A minibinder against a Shewanella GRAM domain-containing protein

Let us begin with a tyrosine. It lay on a strand of our target, a GRAM domain-containing protein from Shewanella, and it was the most distinctive residue of the site, offering both a broad aromatic ring and a hydroxyl able to form hydrogen bonds. Elsewhere on that surface were charged side chains and loops rich in small hydrophobic residues.

Here was the target sequence: MYEIGLSDEVVKSTYATIQKGAFRADGKLWIADDQLHFSPFDKDLGYGPYHIPLADIKGVSKTWGKGAGVIPVTSNAIKVDLVDGKDLSFILASPKEWIKQLS

And here was the starting binder, a helical protein of 93 residues: SQDAAAEARYKRRIRIFIKLQKKYGLSPEQAGRAIMRMLEREGAGLAVFQVFMEQYLNDPVFANIVNSMIENYEGDDDLDEDEVAEILALAEQ

Nothing here was measured: the structures were computed, and every verdict on binding was inferred from them. Each mutant was made from the best design up to that point, which I will call the current lead, and was compared with it.

1. The first mutant changed E to F at position 40, in the binder's second helix. The starting design had no reliable placement on the target, so the glutamate had no known partners. This mutant ranked worse and was set aside. It could not be placed reliably either, which left no contacts to explain the result.

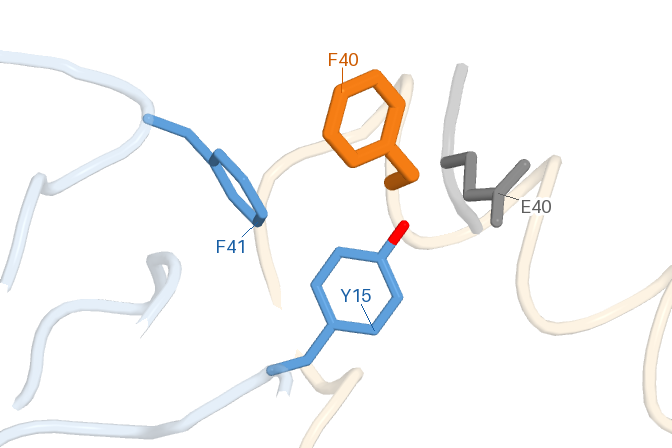
E to F at position 40 is shown near target Y15 and F41, with the old side chain gray, the new one orange and target residues blue. The close-ups each come from a single predicted structure, whose polar contacts are dashed; the description keeps to bonds found in a majority of the models.

2. Next came Q to R at position 50, in the third helix, where the glutamine's contacts were likewise unknown. The mutant scored below the starting design. Arginine added length and a positive charge, but with the docking still uncertain, I cannot say whether either mattered.

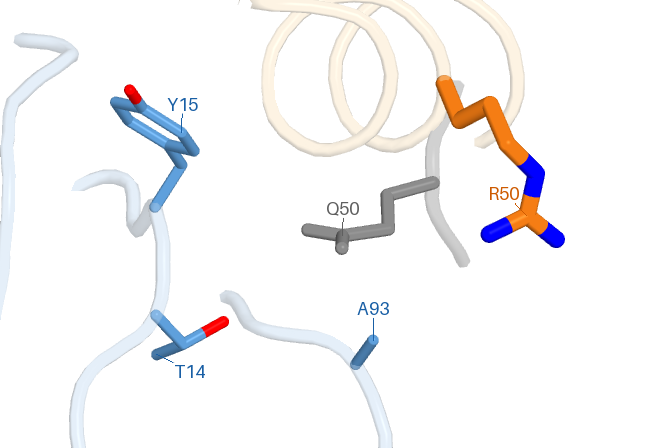
Q to R at position 50 appears with target T14, Y15 and A93.

3. Two replacements came together: Y to L at position 10, in the first helix, and E to D at position 54, in the third. Neither original residue had an established partner. The pair ranked worse and was dropped. Both side chains had become smaller, but the model was too uncertain to implicate either.

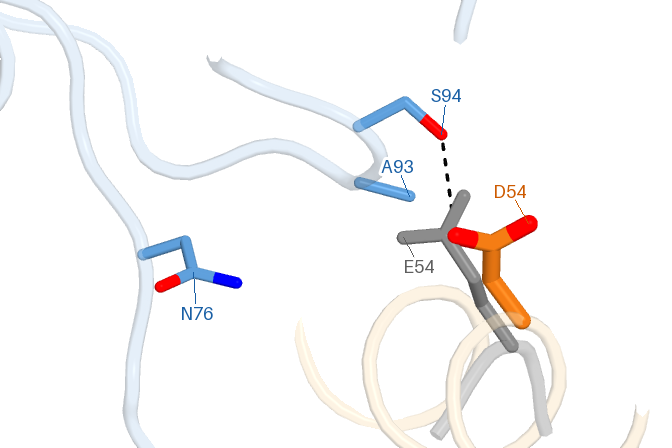
E to D at position 54 is drawn beside target N76, A93 and S94.

4. Near the beginning of the first helix, we had Q to E at position 2, again with no dependable contacts for the old residue. The result scored below the current lead. Exchanging an amide for an acid left the binder's position unresolved, and the cause of the decline was unclear.

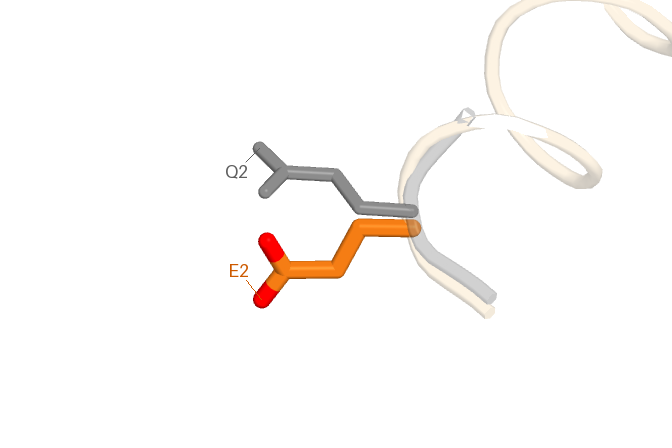
Q to E at position 2 is shown with the old binder laid onto the new pose and no target residue near enough to draw.

5. This mutant combined Q to D at position 2 with E to F at position 40, both still without assignable contacts. It ranked worse, and the starting design remained the lead. No trustworthy complex emerged. The phenylalanine had already fared poorly alone, so the aspartate's share was unknown.

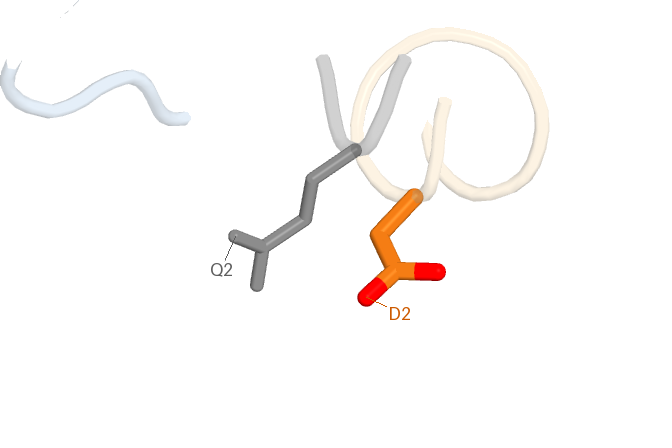
Q to D at position 2 is shown with the old binder superimposed on the new pose and no target residue within drawing range.

6. Now consider G to Q at position 43, in the loop between the second and third helices, where the glycine had no known partner. This mutant scored far above the starting design and became the current lead. The binder now took a well-defined position, with its Q43 resting against target F41. Glutamine may have helped by giving that ring a side chain to lie against, or by restricting a loop that glycine had left flexible.

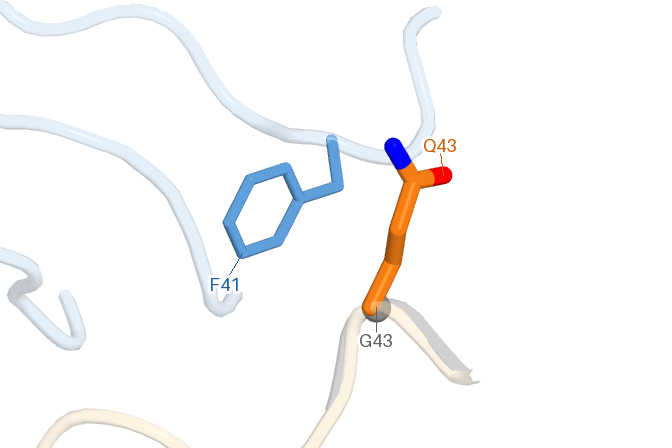
G to Q at position 43 appears beside target F41.

7. The next pair was A to T at position 44, in the same loop, and E to A at position 54. The old alanine had only grazed target D26. The glutamate had lain against target A93 and S94, hydrogen bonding to both the backbone and the side chain of that serine. The mutant ranked far worse and was discarded. It no longer docked convincingly. Losing the hydrogen bonds was a plausible cause, although the branched threonine might also have disturbed the loop.

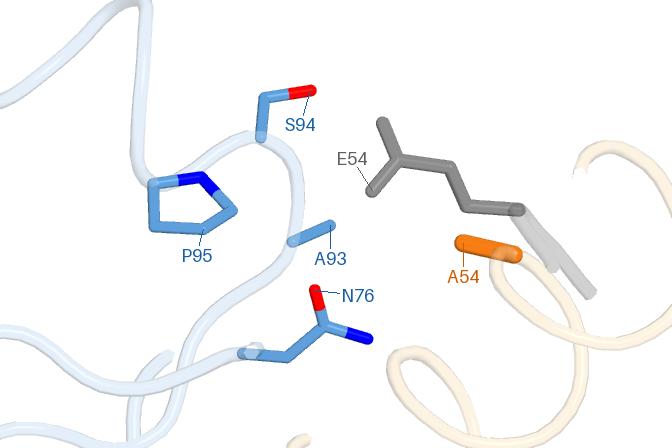
E to A at position 54 is shown with target N76, A93, S94 and P95.

8. Here we had A to V at position 6, in the first helix, and V to I at position 51, in the third. The alanine had brushed target R24, while binder V51 had nestled against target N76, L92 and A93. The mutant ranked about level with the current lead, which was kept. Binder V6 made no lasting contact, and binder I51 retained the old partners while also reaching target V73. That patch apparently had room for a slightly larger side chain, though the pair brought no net benefit.

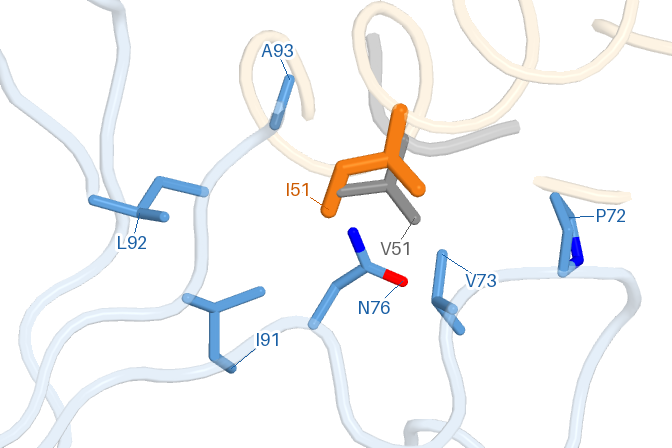
V to I at position 51 is drawn among target P72, V73, N76, I91, L92 and A93.

9. Then came E to D at position 40. In the current lead, this glutamate leaned on our tyrosine, target Y15, and hydrogen bonded to it. The mutant scored below the lead and was not kept. The aspartate only skimmed the tyrosine, although binder A47 gained contact with it. Since the charge was unchanged, the likely issue was reach: a side chain one carbon shorter no longer made the hydrogen bond.

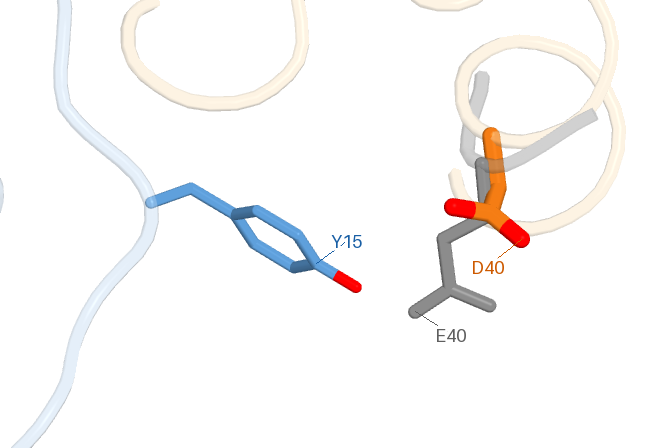
E to D at position 40 appears with target Y15.

10. Two neighbors in the third helix changed together, E to H at position 54 and Q to R at position 55. The glutamate had contacted target A93 and hydrogen bonded to target S94, and the glutamine had lightly touched target P72, V73 and T74. This mutant ranked far worse, leaving the lead unchanged. Its placement became unreliable. Removing an acid and adding a long, positive side chain next door may have upset the local hydrogen bonding, but the two effects could not be separated.

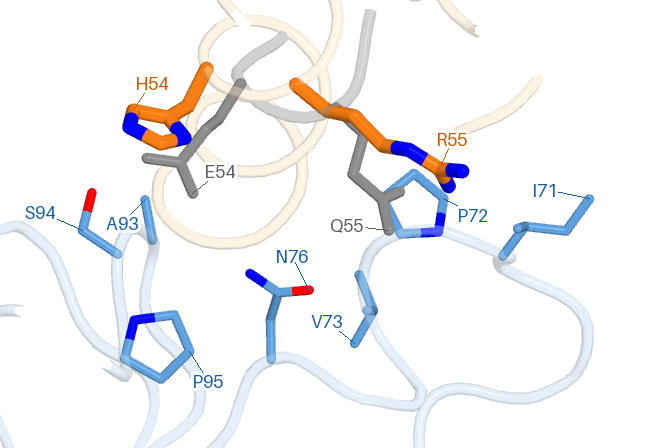
E to H at position 54 and Q to R at position 55 are shown with target I71, P72, V73, N76, A93, S94 and P95.

11. Take Q to Y at position 50, where the glutamine had rested against target Y15. The mutant scored far below the current lead and was dropped. The model no longer settled on a binding arrangement. Arginine had also fared poorly here, on the starting design, so perhaps the space beside the target's tyrosine suited glutamine better than anything bulkier.

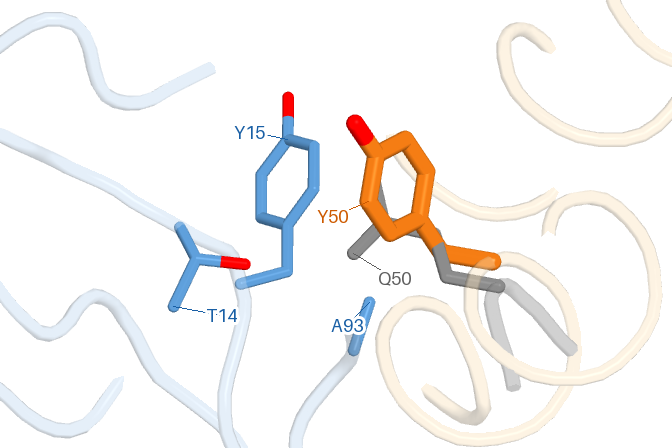
Q to Y at position 50 is drawn near target T14, Y15 and A93.

12. We then had K to T at position 11, in the first helix, with L to R at position 46, in the third. The lysine had lain along target V70, and the leucine had contacted target Y15 and F41. Together they ranked far worse and were not carried forward. No dependable complex remained. Putting a charge where leucine had met aromatic rings was a reasonable suspect, though the shorter threonine could have contributed.

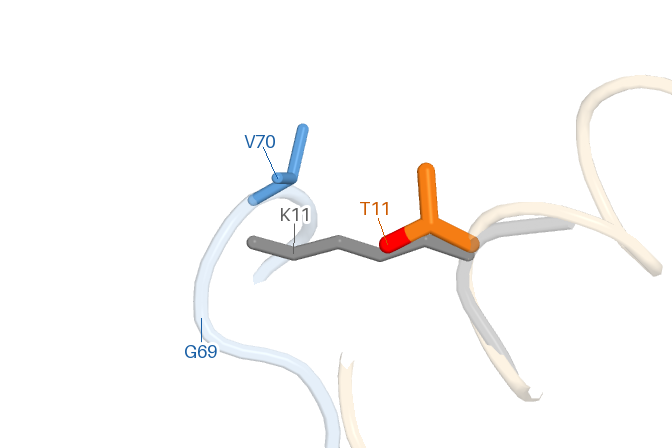
K to T at position 11 appears with target G69 and V70, with the mutant laid onto the earlier design's pose.

13. This mutant paired D to V at position 3, in the first helix, with Q to I at position 43. The aspartate had formed a salt bridge with target R24, and the glutamine had met target F41. It scored far below the current lead, which stayed. The binder again lacked a credible position. Given the earlier effect of glutamine alone, I suspect that the branched isoleucine fitted the loop poorly, but a cost from the valine could not be excluded.

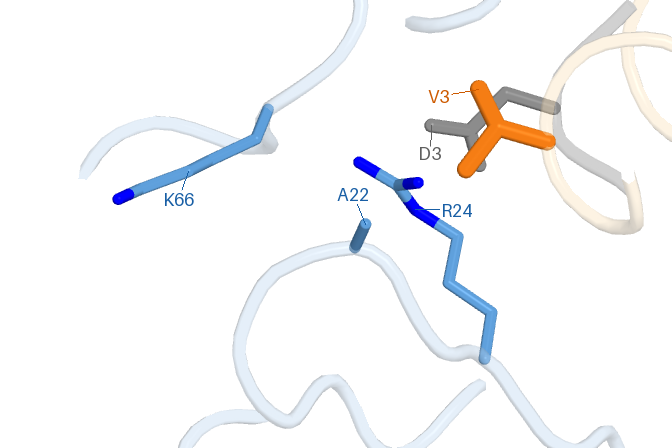
D to V at position 3 is shown beside target A22, R24 and K66.

14. Next were A to R at position 6 and F to V at position 62, in the fourth helix. Both old residues had made only glancing contacts, the alanine with target R24 and the phenylalanine with target I71 and P72. The mutant ranked better, and both replacements entered the current lead. Binder R6 lay against target R24 and formed a salt bridge with target D26, while binder V62 just brushed target P72. The salt bridge, which neither alanine nor valine could offer, was the likelier explanation, although arginine was never tested alone.

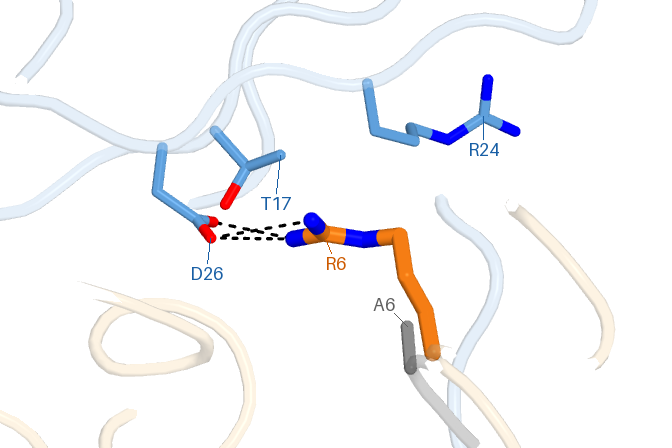
A to R at position 6 is drawn with target T17, R24 and D26.

15. Back in the third helix, we had E to K at position 54 and Q to V at position 55. The glutamate had kept its hold on target A93 and S94. In this lead, the glutamine sat against target V73 and hydrogen bonded to target T74. The pair scored far below the lead and was rejected. The docking became uncertain, possibly because neither the lysine nor the valine side chain could accept a hydrogen bond.

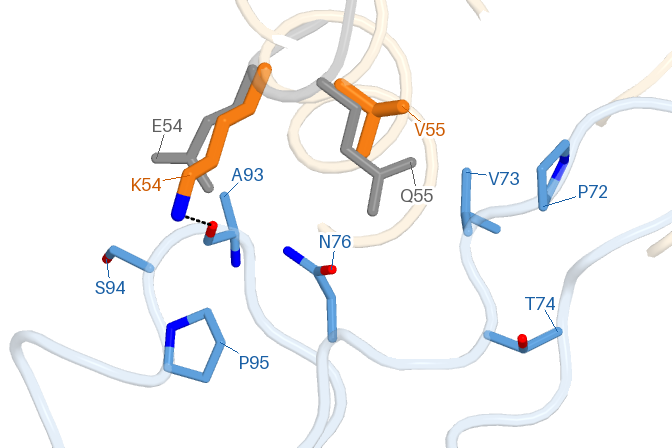
E to K at position 54 and Q to V at position 55 appear with target P72, V73, T74, N76, A93, S94 and P95.

16. Consider L to W at position 46, where the leucine had touched both Y15 and F41 of the target. This mutant ranked far worse, so leucine stayed. Tryptophan still met target Y15 but lost target F41. Binder M36 and Q50 also lost their contact with the tyrosine, and that glutamine met target A93 instead. The large ring seemed to have disrupted the surrounding fit, suggesting that size and shape mattered here as well as hydrophobicity.

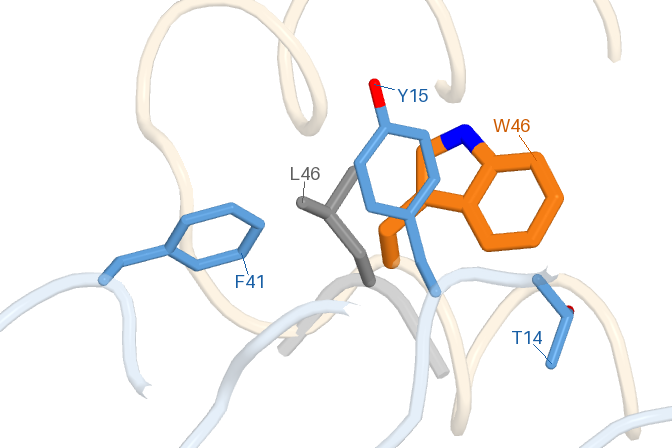
L to W at position 46 is shown with target T14, Y15 and F41.

17. The first helix then received D to L at position 3 and Y to M at position 10. The aspartate had held its salt bridge to target R24, while the tyrosine had only skimmed target G67, A68 and V73. The mutant scored above the current lead and took its place. Binder L3 rested against target A22 and R24, and binder M10 against target V70. Nonpolar contact may have made up for the lost salt bridge, and flexible methionine may have suited the target loop better than a rigid ring. Neither replacement could claim the credit alone.

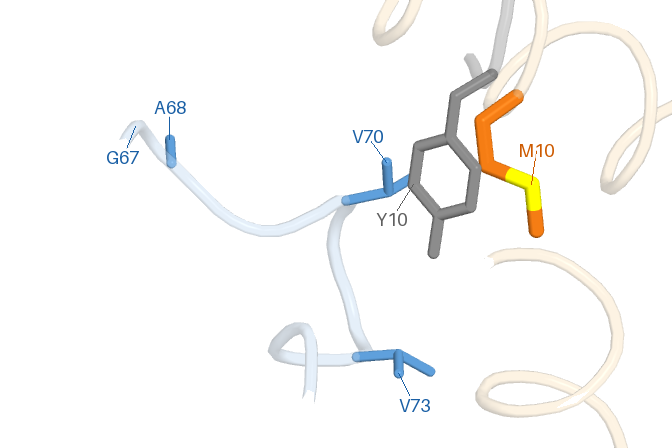
Y to M at position 10 is drawn near target G67, A68, V70 and V73.

18. Another pair was A to S at position 44 and E to H at position 54. The alanine had grazed target D26, and the glutamate had contacted target A93 and S94, hydrogen bonding to the latter. The mutant ranked worse and was set aside. Binder S44 still grazed target D26, but binder H54 only brushed target A93, and binder Q55 lost its packing against target V73. With little changed at the loop contact, the missing hydrogen bonds to target S94 were the more likely cause.

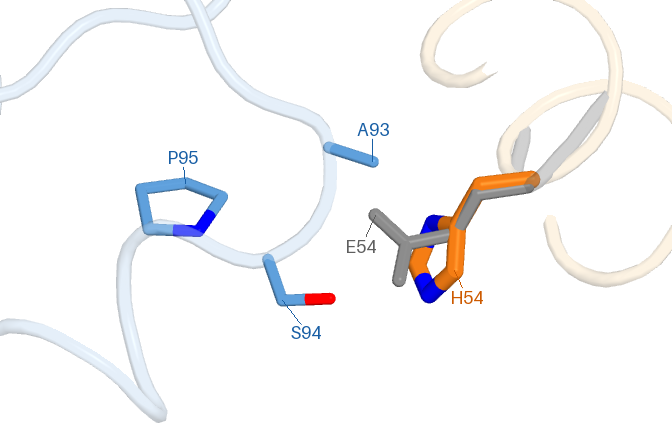
E to H at position 54 appears beside target A93, S94 and P95.

19. This mutant combined Q to N at position 55 with I to L at position 65, in the fourth helix. The glutamine had lain against target V73 and hydrogen bonded to the backbone of target T74, and the isoleucine had leaned on target P72. It scored about the same as the current lead, which was retained. Asparagine kept the backbone hydrogen bond without the packing, and leucine had no persistent partner. Those packing contacts therefore appeared dispensable, at least in this combination.

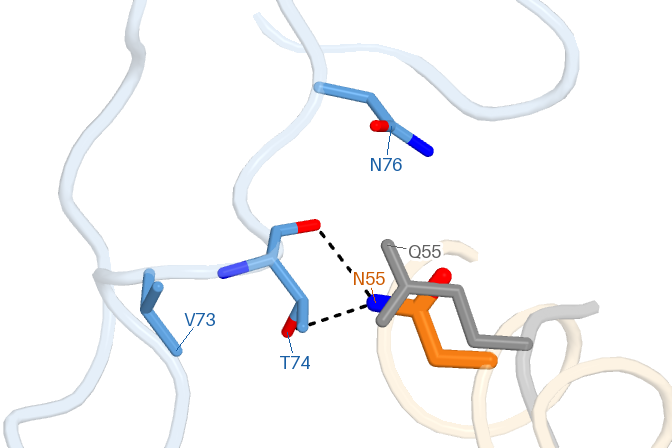
Q to N at position 55 is shown with target V73, T74 and N76.

The best design overall was mutant 17, with this sequence: SQLAAREARMKRRIRIFIKLQKKYGLSPEQAGRAIMRMLEREQAGLAVFQVFMEQYLNDPVVANIVNSMIENYEGDDDLDEDEVAEILALAEQ

It ranked far better than the start, and its interface was predicted with confidence. It carried D to L at position 3, A to R at position 6, Y to M at position 10, G to Q at position 43 and F to V at position 62.

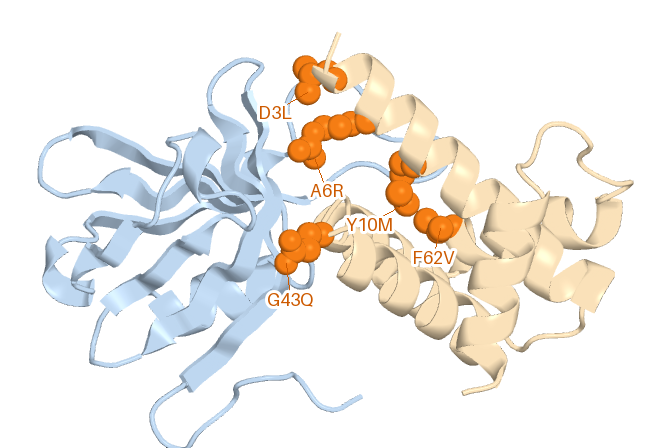
The whole final complex is shown with the target pale blue, the binder pale orange and the side chains that differ from the start as orange spheres.

So what did this target want from a binder? Around target Y15 and F41, the predictions favored side chains of well-matched length: glutamine at binder position 43, leucine at 46, glutamine at 50 and a glutamate at 40 long enough to hydrogen bond to the tyrosine. Binder M36 also lay against that ring, but was never varied.

Along the binder's third helix, they favored glutamate at 54, hydrogen bonded to target S94. Every mutant that replaced it ranked worse, although each carried a second replacement. Position 51 accommodated valine or isoleucine, and at 55 either glutamine or asparagine reached the backbone of target T74. On the first helix, where the gains came from paired replacements, the predictions favored arginine at 6 facing target D26, leucine at 3 against target A22 and R24, and methionine at 10 joining binder K11 against target V70.

For predicted binding, the choices to avoid were glycine at 43, a shorter acid at 40, tryptophan at 46 and bulkier residues at 50. With less certainty, the predictions also argued against isoleucine at 43, a positive charge at 46 and giving up the glutamate at 54.